The starting design was an antibody Fv modelled against GD13993, a protein from the melanogaster subgroup of fruit flies.

Target sequence: MPTFEEIVEKAKNFKNLPSKEEFLEFYGYYKQATVGDCNIEEPEDEEKKARYNAWKSKAGLTAEDAKAYYIEVYKKYAPQYE

Starting design: VH: QVQLQQSGAEVKKPGESLKISCKGSGYDFTRYDIGWVRQMPGKGLEWMGIILPPIDTARYSPSFQGQVTISADKSISTAYMQWSSLKASDTAMYYCARRNFRRRGRRRSEPRYSGYIWGQGTMVTVSS VL: DIQMTQSPSTLSASVGDRVTITCRASQSINSRLAWYQQKPGKAPKLLIYQASTLQSGVPSRFSGSESGTEFTLTISSLQPDDFATYYCQQYYGLSGTFGQGTKLEIK

In silico complex, binder last:
């Protein structure tokens, strides 16, 4: 079974950039996995606000669960971007 | 209060299709997974797989991969298990379950899991 | 794929006995281990979670312990109500596999 760290590296090397929505799915689980519950204030910038909301929406997941979700997101999109 | 309400008992014949349901209430269904557990008559508990509503993906135990379809409809907060062609060996009690969290809303970075909250079970009987 | 090996499969005991039931995980599971009691026709009842934390309302004669990948459920003084089947379940990383179960029977 590939590790979270291996999957993160593979996702960085996708042939094409994911859509904004797909990126936010990866981002939210990545931040929850590596930092934990969202610990910043809501930003004013719309792009930063989207990232904030994606991260905040994952509150309550343990690091191990967020890593598992990240891997499943990767599997969901990998056929399109490998 | 988190609750999982499962559909009623089913009596079917081999070869028939079936879809059973698990409706979640008292929480945001779109944010949490639902696991499925089989118990054949007189046998132990078997983990079948999980639906991950946040990402619209199912994950299966190897023994059940290709045997059933696990899905969800987020608009009605309901998870499903589906057979395209039932076998007599599918006769079992089927439970859905969601992980139970404790100590929410504090400065803690990681929730405490306290096992699962279980549905009441759906008995499926497949006989000729 | 995390496998849980539970033993014994059947245990005969008398009221008042101290009994132990063991589960072994095929890998480290970060204490993500629950113990359940199940009586015929009923859904499993949570006894212990996080390997050693007693669920609210469960009698203190039940306890859980952990050493590496081995987990133990102990009933310090068996009561008539404790004759049932017991399961361990790991809940590490979106997985929820069970041990094979231990049927605790009256001697």
């Amino acid at each position: 079974m590939p590790t979270f760290e291996e999957i993160v590296e593979k996702a960085k090397n996708f042939k094409n950039l994911p859509s904004k929505e797909e990126f936010l799915e990866f981002y939210g689980y990545y931040k929850q996995a590596t930092v934990g519950d969202c610990n910043i204030e809501e930003p004013e910038d719309e792009e930063k606000k989207a990232r904030y909301n994606a991260w905040k929406s994952k509150a309550g997941l343990t690091a191990e669960d967020a890593k598992a979700y990240y891997i499943e997101v990767y599997k969901k999109y990998a056929p399109q971007y490998e | 209060q988190v609750q999982l309400q499962q559909s009623g008992a089913e009596v079917k014949k081999p070869g028939e299709s079936l879809k059973i349901s698990c409706k979640g209430s008292g929480y945001d269904f779109t944010r949490y997974d639902i696991g499925w557990v089989r118990q054949m008559p007189g046998k132990g508990l078997e983990w079948m797989g999980i639906i991950l509503p946040p990402i619209d993906t199912a994950r299966y135990s190897p023994s059940f991969q290709g045997q059933v379809t696990i899905s969800a409809d987020k608009s009605i907060s309901t998870a499903y298990m589906q057979w395209s062609s039932l076998k007599a060996s599918d006769t079992a009690m089927y439970y859905c379950a969601r992980r139970n969290f404790r100590r929410r809303g504090r400065r803690r970075s990681e929730p405490r899991y306290s096992g699962y909250i279980w549905g009441q079970g759906t008995m499926v009987t497949v006989s000729s | 794929d995390i496998q849980m090996t539970q033993s014994p499969s059947t245990l005969s005991a008398s009221v008042g006995d101290r009994v132990t039931i063991t589960c072994r995980a095929s890998q480290s599971i970060n204490s993500r281990l629950a113990w359940y009691q199940q009586k015929p026709g009923k859904a499993p009842k949570l006894l212990i979670y996080q390997a050693s934390t007693l669920q609210s309302g469960v009698p203190s004669r039940f306890s859980g312990s952990e050493s590496g990948t081995e987990f133990t459920l102990t009933i310090s003084s068996l009561q008539p109500d404790d004759f049932a089947t017991y399961y361990c379940q790991q809940y590490y990383g979106l997985s929820g596999t069970f041990g094979q179960g231990t049927k605790l029977e009256i001697k």

Residues are numbered sequentially along each chain, not by an antibody scheme. All structures and binding effects here are computed estimates that experiments would have to confirm.

The Fv sat mainly on a helical stretch of the target. In heavy-chain CDR-H2, Leu52, Pro54 and Ile55 gathered around target Tyr69, with Ile55 also reaching Tyr29, Glu72, Val73 and Lys76. Heavy-chain Arg59, heavy-chain Arg99 and light-chain Arg32 formed salt bridges with target Glu72, Asp65 and Glu64, respectively. Light-chain Tyr92 lay against target Glu64, and Leu94 against Ala68 and Tyr69.

## Round 1: positions 52 and 32

Introduced together, heavy-chain L52I and light-chain R32Y sharply compromised predicted affinity. Leu52 had rested on target Tyr69 and Glu72, while Arg32 had paired with Glu64. The variant could not be placed reliably, so its contacts were unknown. Tyrosine cannot replace a salt bridge and isoleucine branches closer to the backbone, so either swap might have hurt.

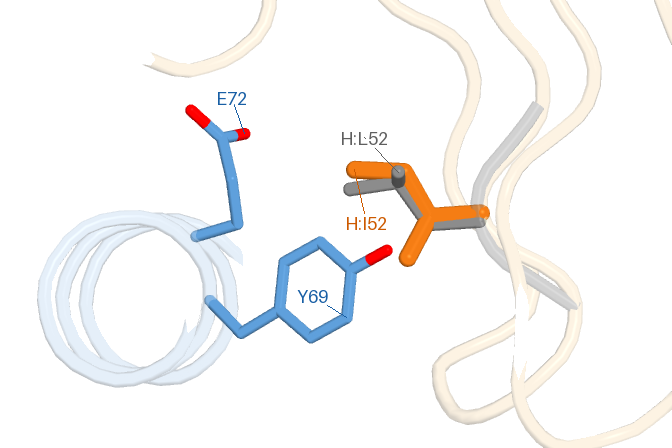
Heavy-chain L52I beside target Tyr69 and Glu72, with the old side chain in gray, the new one in orange and target residues in blue. In every panel, a dashed line is a polar contact in that particular model; the text goes by what most predictions agree on, which may be fewer bonds.

## Round 2: positions 57 and 92

The predicted effect of heavy-chain T57V and light-chain Y92F, judged against the starting design, was an improvement. Thr57 had only grazed target Glu72 and Lys76, whereas valine packed against Lys76, plausibly because a methyl suits the lysine's hydrocarbon stem better than a hydroxyl does. Phe92 kept the contact with target Glu64. Both swaps were kept, giving the working design.

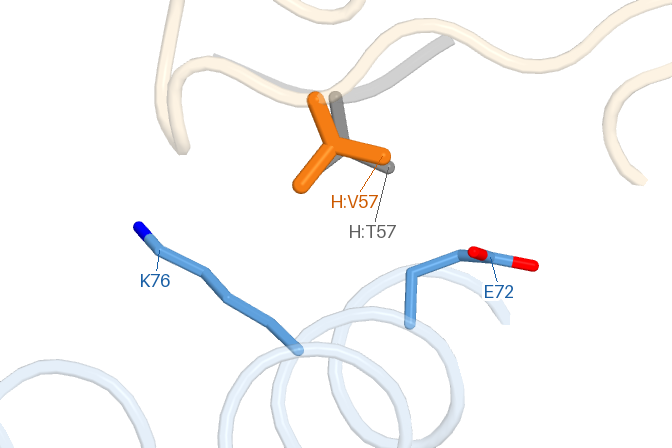
Heavy-chain T57V near target Glu72 and Lys76.

## Round 3: positions 33, 52 and 59

For heavy-chain D33Y/L52W/R59H, predicted binding moved steeply downward. No dependable pose emerged. Two large rings had been introduced near target Tyr69, where Leu52 had packed and Asp33 had just reached, and they may have crowded it. Histidine, shorter and mostly neutral, was also a poor substitute for Arg59's salt bridge to target Glu72.

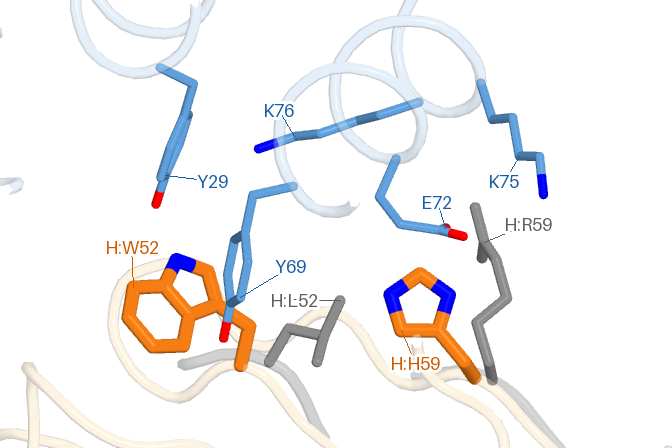
Heavy-chain R59H/L52W laid onto the earlier pose, with target Tyr29, Tyr69, Glu72, Lys75 and Lys76.

## Round 4: positions 52, 55 and 103

The heavy-chain swaps L52Y/I55G/R103N weakened the modelled interaction. The binder shifted, and Tyr52 met target Tyr29, Leu61 and Tyr69 but left Glu72. Glycine, having no side chain, gave up Ile55's broad packing. Asn103 lost the arginine's salt bridge to target Asp37 and its backbone hydrogen bond with Gly60. The tyrosine's new contacts apparently did not cover these losses.

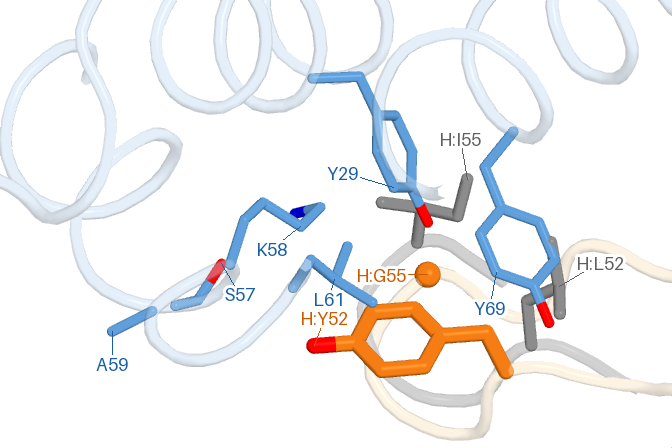
Heavy-chain I55G/L52Y, with the old binder laid onto the new pose, near target Tyr29, Ser57, Lys58, Ala59, Leu61 and Tyr69.

## Round 5: positions 102 and 92

With heavy-chain R102Q and light-chain F92E, computed affinity was reduced. Arg102 had hydrogen-bonded to the backbone of target Ala59 and lain along Gly60 and Leu61, but glutamine held no lasting contact. Glu92 lost the phenylalanine's packing on target Glu64, perhaps because the two negative charges repelled each other.

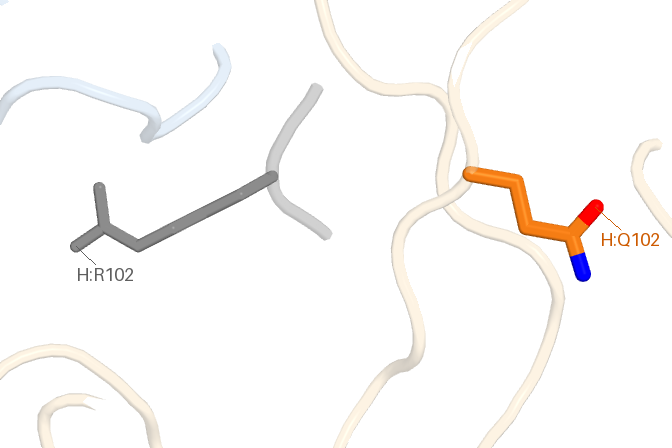
Heavy-chain R102Q, with the old binder laid onto the new pose and no target residue close enough to draw.

## Round 6: positions 55 and 103

The effect of heavy-chain I55P/R103Q on predicted binding was a large reduction. In a shifted pose, proline kept target Val73 and the backbone hydrogen bond to Lys76 but lost Tyr29, Tyr69 and Glu72. Uncharged Gln103 merely brushed target Asp37. As in round 4, the same two positions had changed together, so their costs could not be separated.

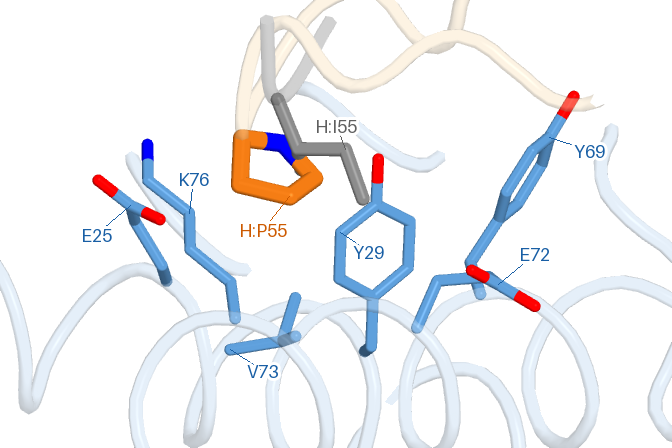
Heavy-chain I55P among target Glu25, Tyr29, Tyr69, Glu72, Val73 and Lys76.

## Round 7: positions 53, 101 and 112

Heavy-chain P53L/F101R/R112E sent predicted binding upward. In CDR-H3, Phe101 had leaned on target Asp65. Arginine instead hydrogen-bonded to the backbone of target Ser57 and Ala59 and packed along Gly60 and Leu61. Its long, donor-rich side chain suits exposed backbone carbonyls, making it the likeliest contributor, though it was not tested alone. Positions 53 and 112 had no stable target contact before or after. All three swaps entered the working design.

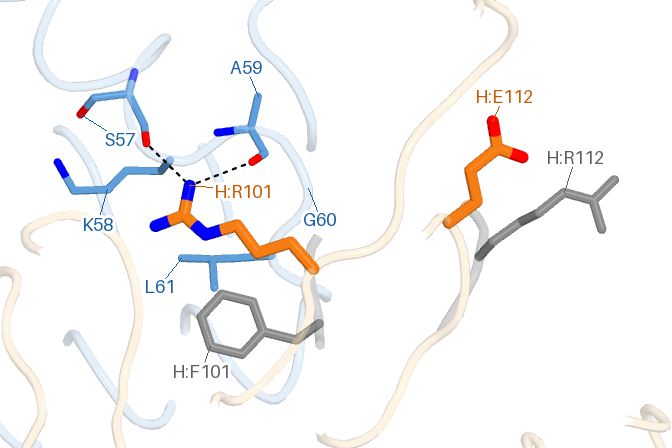
Heavy-chain F101R/R112E, with the old binder laid onto the new pose, and the target stretch from Ser57 to Leu61.

## Round 8: positions 54, 104 and 93

Heavy-chain P54I/R104Y with light-chain G93P greatly weakened the predicted interaction. Ile54 lost the proline's packing on target Tyr69, and neighboring Ile55 let go of that ring too. Pro93 touched target Glu64 and Asp65 but, lacking a backbone NH, dropped glycine's hydrogen bond to Asp65. Tyr104 gained a contact with target Asp37, which evidently did not compensate.

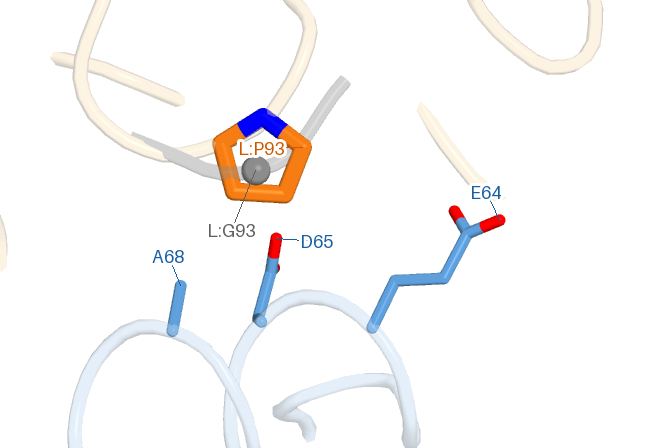
Light-chain G93P beside target Glu64, Asp65 and Ala68.

## Round 9: positions 54 and 94

Once heavy-chain P54I and light-chain L94I were introduced, modelled affinity was severely compromised. Ile54 only skimmed target Tyr69, and Ile94 left Ala68 and Tyr69 for Glu72. The pose moved, and heavy-chain Arg99 lost its salt bridge to target Asp65, which Arg101 took over. Both swaps were hydrophobic, suggesting that shape mattered around this tyrosine.

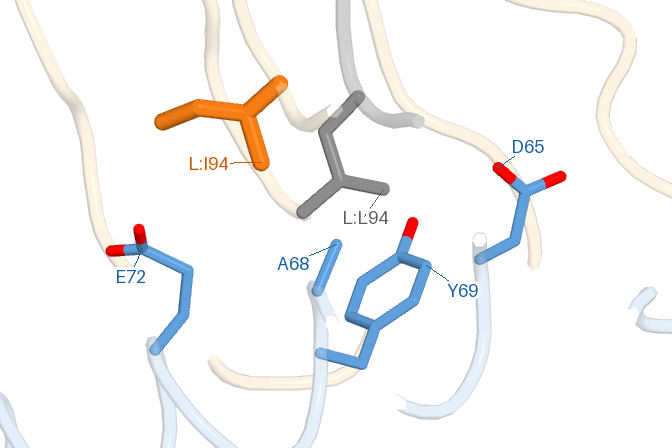
Light-chain L94I near target Asp65, Ala68, Tyr69 and Glu72.

## Round 10: positions 106, 30 and 92

Judged against the working design, heavy-chain R106V with light-chain N30R/F92Y reduced predicted binding. Position 106 stayed clear of the target, Arg30 lost the asparagine's faint contact with target Glu64, and Tyr92 packed there as phenylalanine had. The binder shifted, loosening the hold of heavy-chain Arg101 and Arg102 on the target loop at Ala59 and Gly60. The local contacts did not explain why.

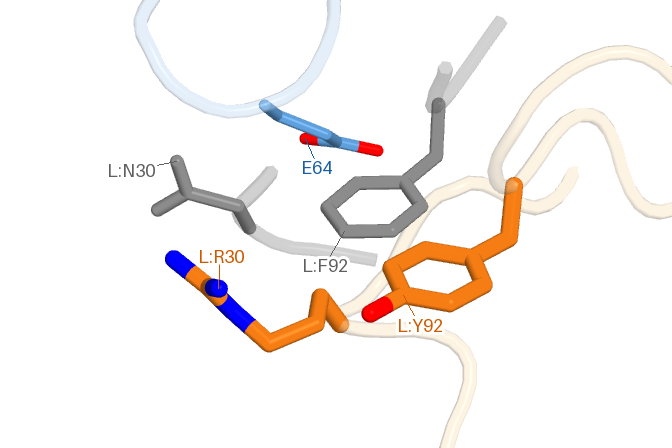
Light-chain F92Y/N30R near target Glu64.

## Round 11: position 33

For heavy-chain D33A, the predicted direction of binding was upward. Asp33 in CDR-H1 had been packing against target Tyr69 and hydrogen-bonding to it, and alanine scarcely reached it. However, heavy-chain Arg101 and Arg102 gained contacts with target Lys58 and Thr62, respectively. Removing a carboxylate from an acidic interface may have been worth more than the hydrogen bond. The swap was carried forward.

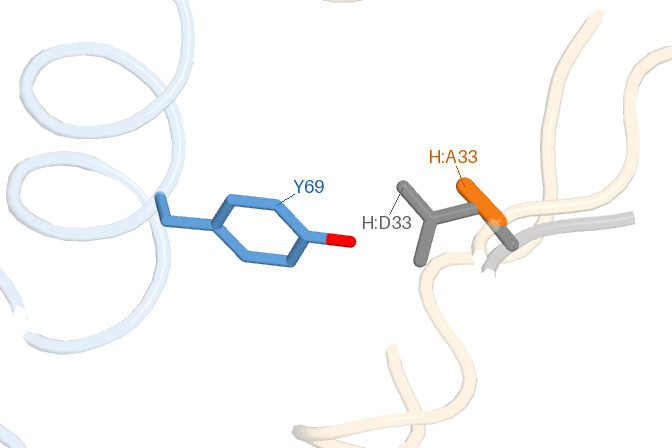
Heavy-chain D33A beside target Tyr69.

## Round 12: positions 52, 99 and 102

Heavy-chain L52F/R99Y/R102S weakened the computed interaction considerably. Phe52 retained leucine's contacts with target Tyr69 and Glu72. Tyr99 gave up the salt bridge to target Asp65, and short Ser102 lost the arginine's packing and hydrogen bonds along target Gly60 to Thr62. The two missing arginines seemed the likelier cause.

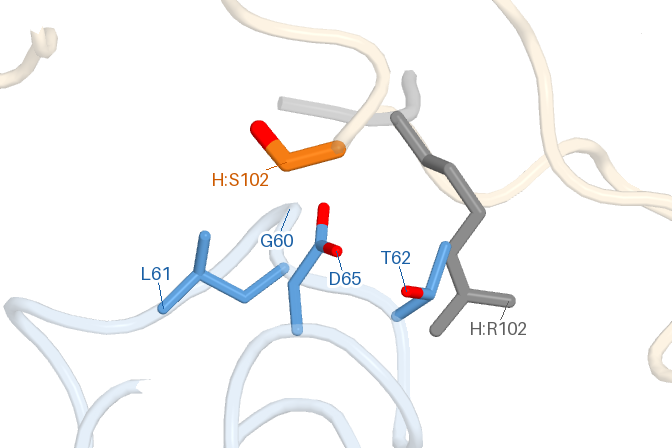
Heavy-chain R102S, with the old binder laid onto the new pose, near target Gly60, Leu61, Thr62 and Asp65.

## Round 13: positions 55 and 105

Introduced into the binder, heavy-chain I55Y/G105F gave a far lower predicted affinity. Ile55 had nestled among target Tyr29, Tyr69, Glu72 and Val73, while Gly105 had no regular contact. The variant's placement was too uncertain to interpret. Tyrosine may have been too large for that niche, or phenylalanine may have restricted CDR-H3.

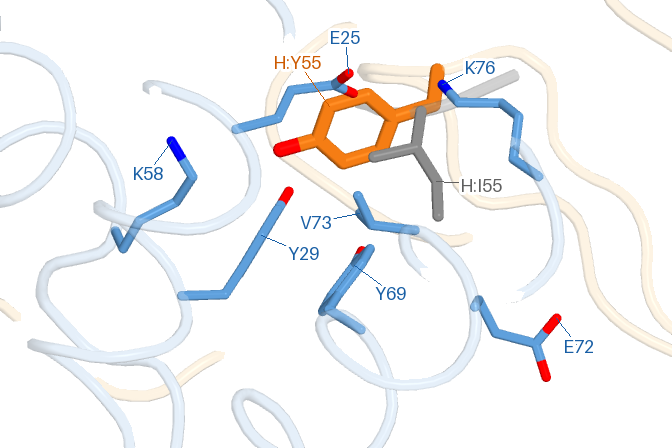
Heavy-chain I55Y laid onto the earlier pose, with target Glu25, Tyr29, Lys58, Tyr69, Glu72, Val73 and Lys76.

## Round 14: positions 102, 105 and 92

The predicted effect of heavy-chain R102Y/G105A with light-chain F92L was roughly neutral. Tyr102 preserved the backbone hydrogen bond with target Gly60 and the packing on Thr62, suggesting that a large side chain could serve here without a charge. Leu92 still covered target Glu64, and Ala105 stayed off the target. The swaps were not kept.

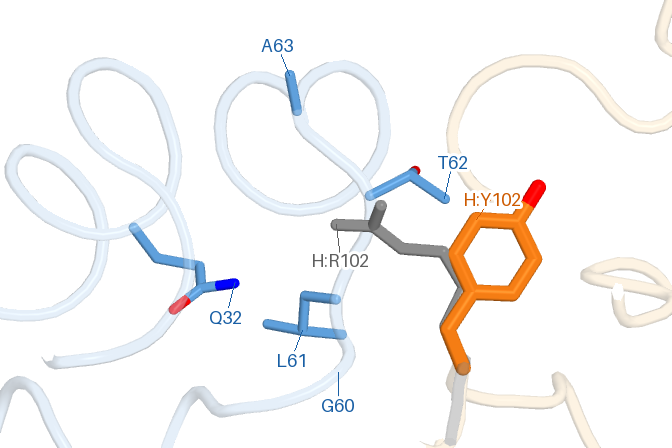
Heavy-chain R102Y near target Gln32, Gly60, Leu61, Thr62 and Ala63.

## Round 15: position 92

For light-chain F92Y, predicted binding showed no clear movement. Both rings packed against target Glu64, so the hydroxyl seemed unimportant. This pointed to heavy-chain T57V as the source of the gain in round 2, although the surrounding sequence had since changed. Phe92 stayed.

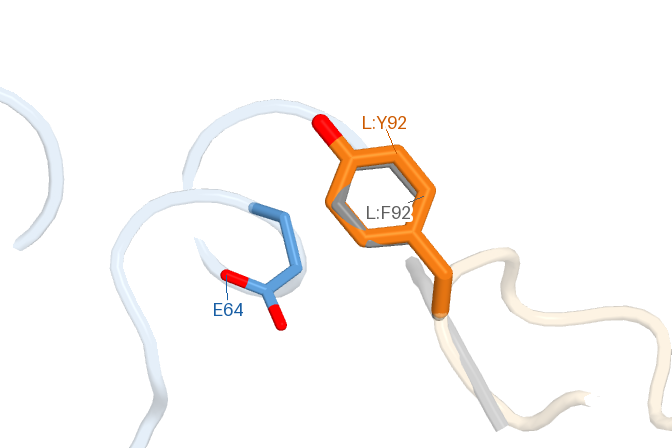
Light-chain F92Y against target Glu64.

## Round 16: position 99

Heavy-chain R99G drastically weakened the modelled interaction. Glycine removed the salt bridge to target Asp65, and heavy-chain Arg31, Arg101 and Arg102 each lost a contact, with target Ser57, Lys58 and Leu61 respectively. This single swap suggested that Arg99 both paired with the acid and helped position its neighbors.

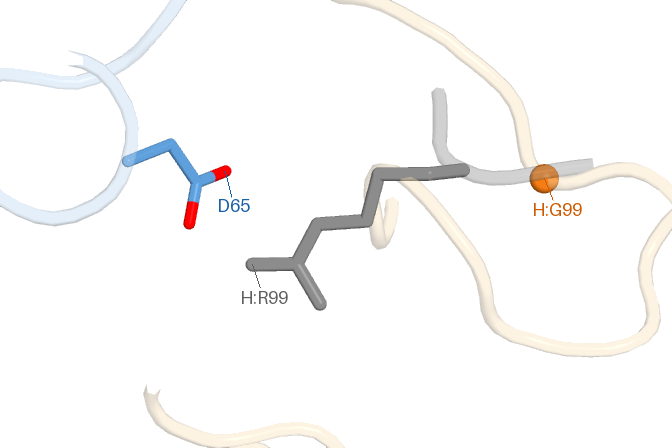
Heavy-chain R99G opposite target Asp65.

## Round 17: positions 104 and 93

With heavy-chain R104S and light-chain G93L, predicted affinity was essentially conserved. Serine lost only a glancing contact with target Asp37. Leu93 traded glycine's backbone hydrogen bond to target Asp65 for packing on Glu64, which may have been an even exchange. The working design was unchanged.

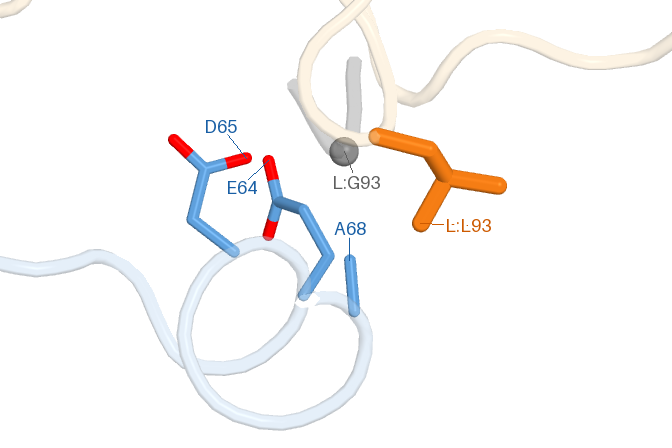
Light-chain G93L near target Glu64, Asp65 and Ala68.

## Round 18: position 94

The effect of light-chain L94V on computed binding was a steep reduction. Leu94 had packed against target Asp65, Ala68 and Tyr69 and made a backbone hydrogen bond to Asp65. Valine touched only Glu72, like isoleucine in round 9. Both branch next to the backbone, which probably kept them from filling the space as leucine did.

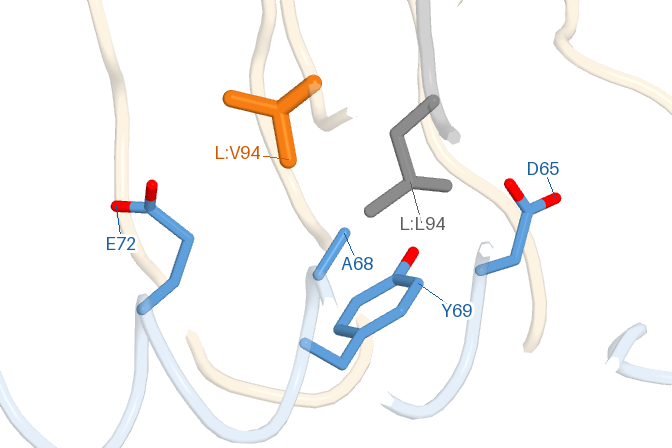
Light-chain L94V near target Asp65, Ala68, Tyr69 and Glu72.

## The resulting design

The best design came from round 11 and carried heavy-chain D33A/P53L/T57V/F101R/R112E and light-chain Y92F. It was predicted to bind far better than the starting design, with a confidently modelled interface.

Final design: VH: QVQLQQSGAEVKKPGESLKISCKGSGYDFTRYAIGWVRQMPGKGLEWMGIILLPIDVARYSPSFQGQVTISADKSISTAYMQWSSLKASDTAMYYCARRNRRRRGRRRSEPEYSGYIWGQGTMVTVSS VL: DIQMTQSPSTLSASVGDRVTITCRASQSINSRLAWYQQKPGKAPKLLIYQASTLQSGVPSRFSGSESGTEFTLTISSLQPDDFATYYCQQYFGLSGTFGQGTKLEIK

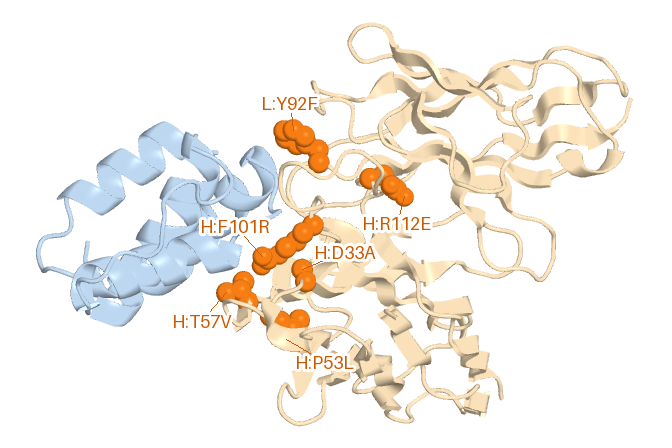
The whole final complex, with the target in pale blue, the binder in pale orange and side chains that differ from the start as orange spheres.

## What the predictions favor

Around target Tyr69, the predictions favored closely fitted nonpolar side chains: heavy-chain Leu52, Pro54 and Ile55, and light-chain Leu94. At nearby heavy-chain position 33, alanine was preferred to aspartate. Target Glu64, Asp65 and Glu72 were each met by an arginine, at light-chain 32, heavy-chain 99 and heavy-chain 59 respectively, with the clearest evidence for Arg99.

The target stretch from Ser57 to Thr62 suited long side chains and backbone hydrogen bonds, supplied by heavy-chain Arg101 and by arginine or tyrosine at 102. Light-chain position 92 accepted phenylalanine, tyrosine or leucine against target Glu64.

The predictions argued against removing the salt-bridging arginines, adding acids near the target's own, or putting valine or isoleucine at light-chain 94. Every variant that altered heavy-chain 52, 54 or 55 also fared worse, though always alongside other swaps, so those residues looked safest left as they were.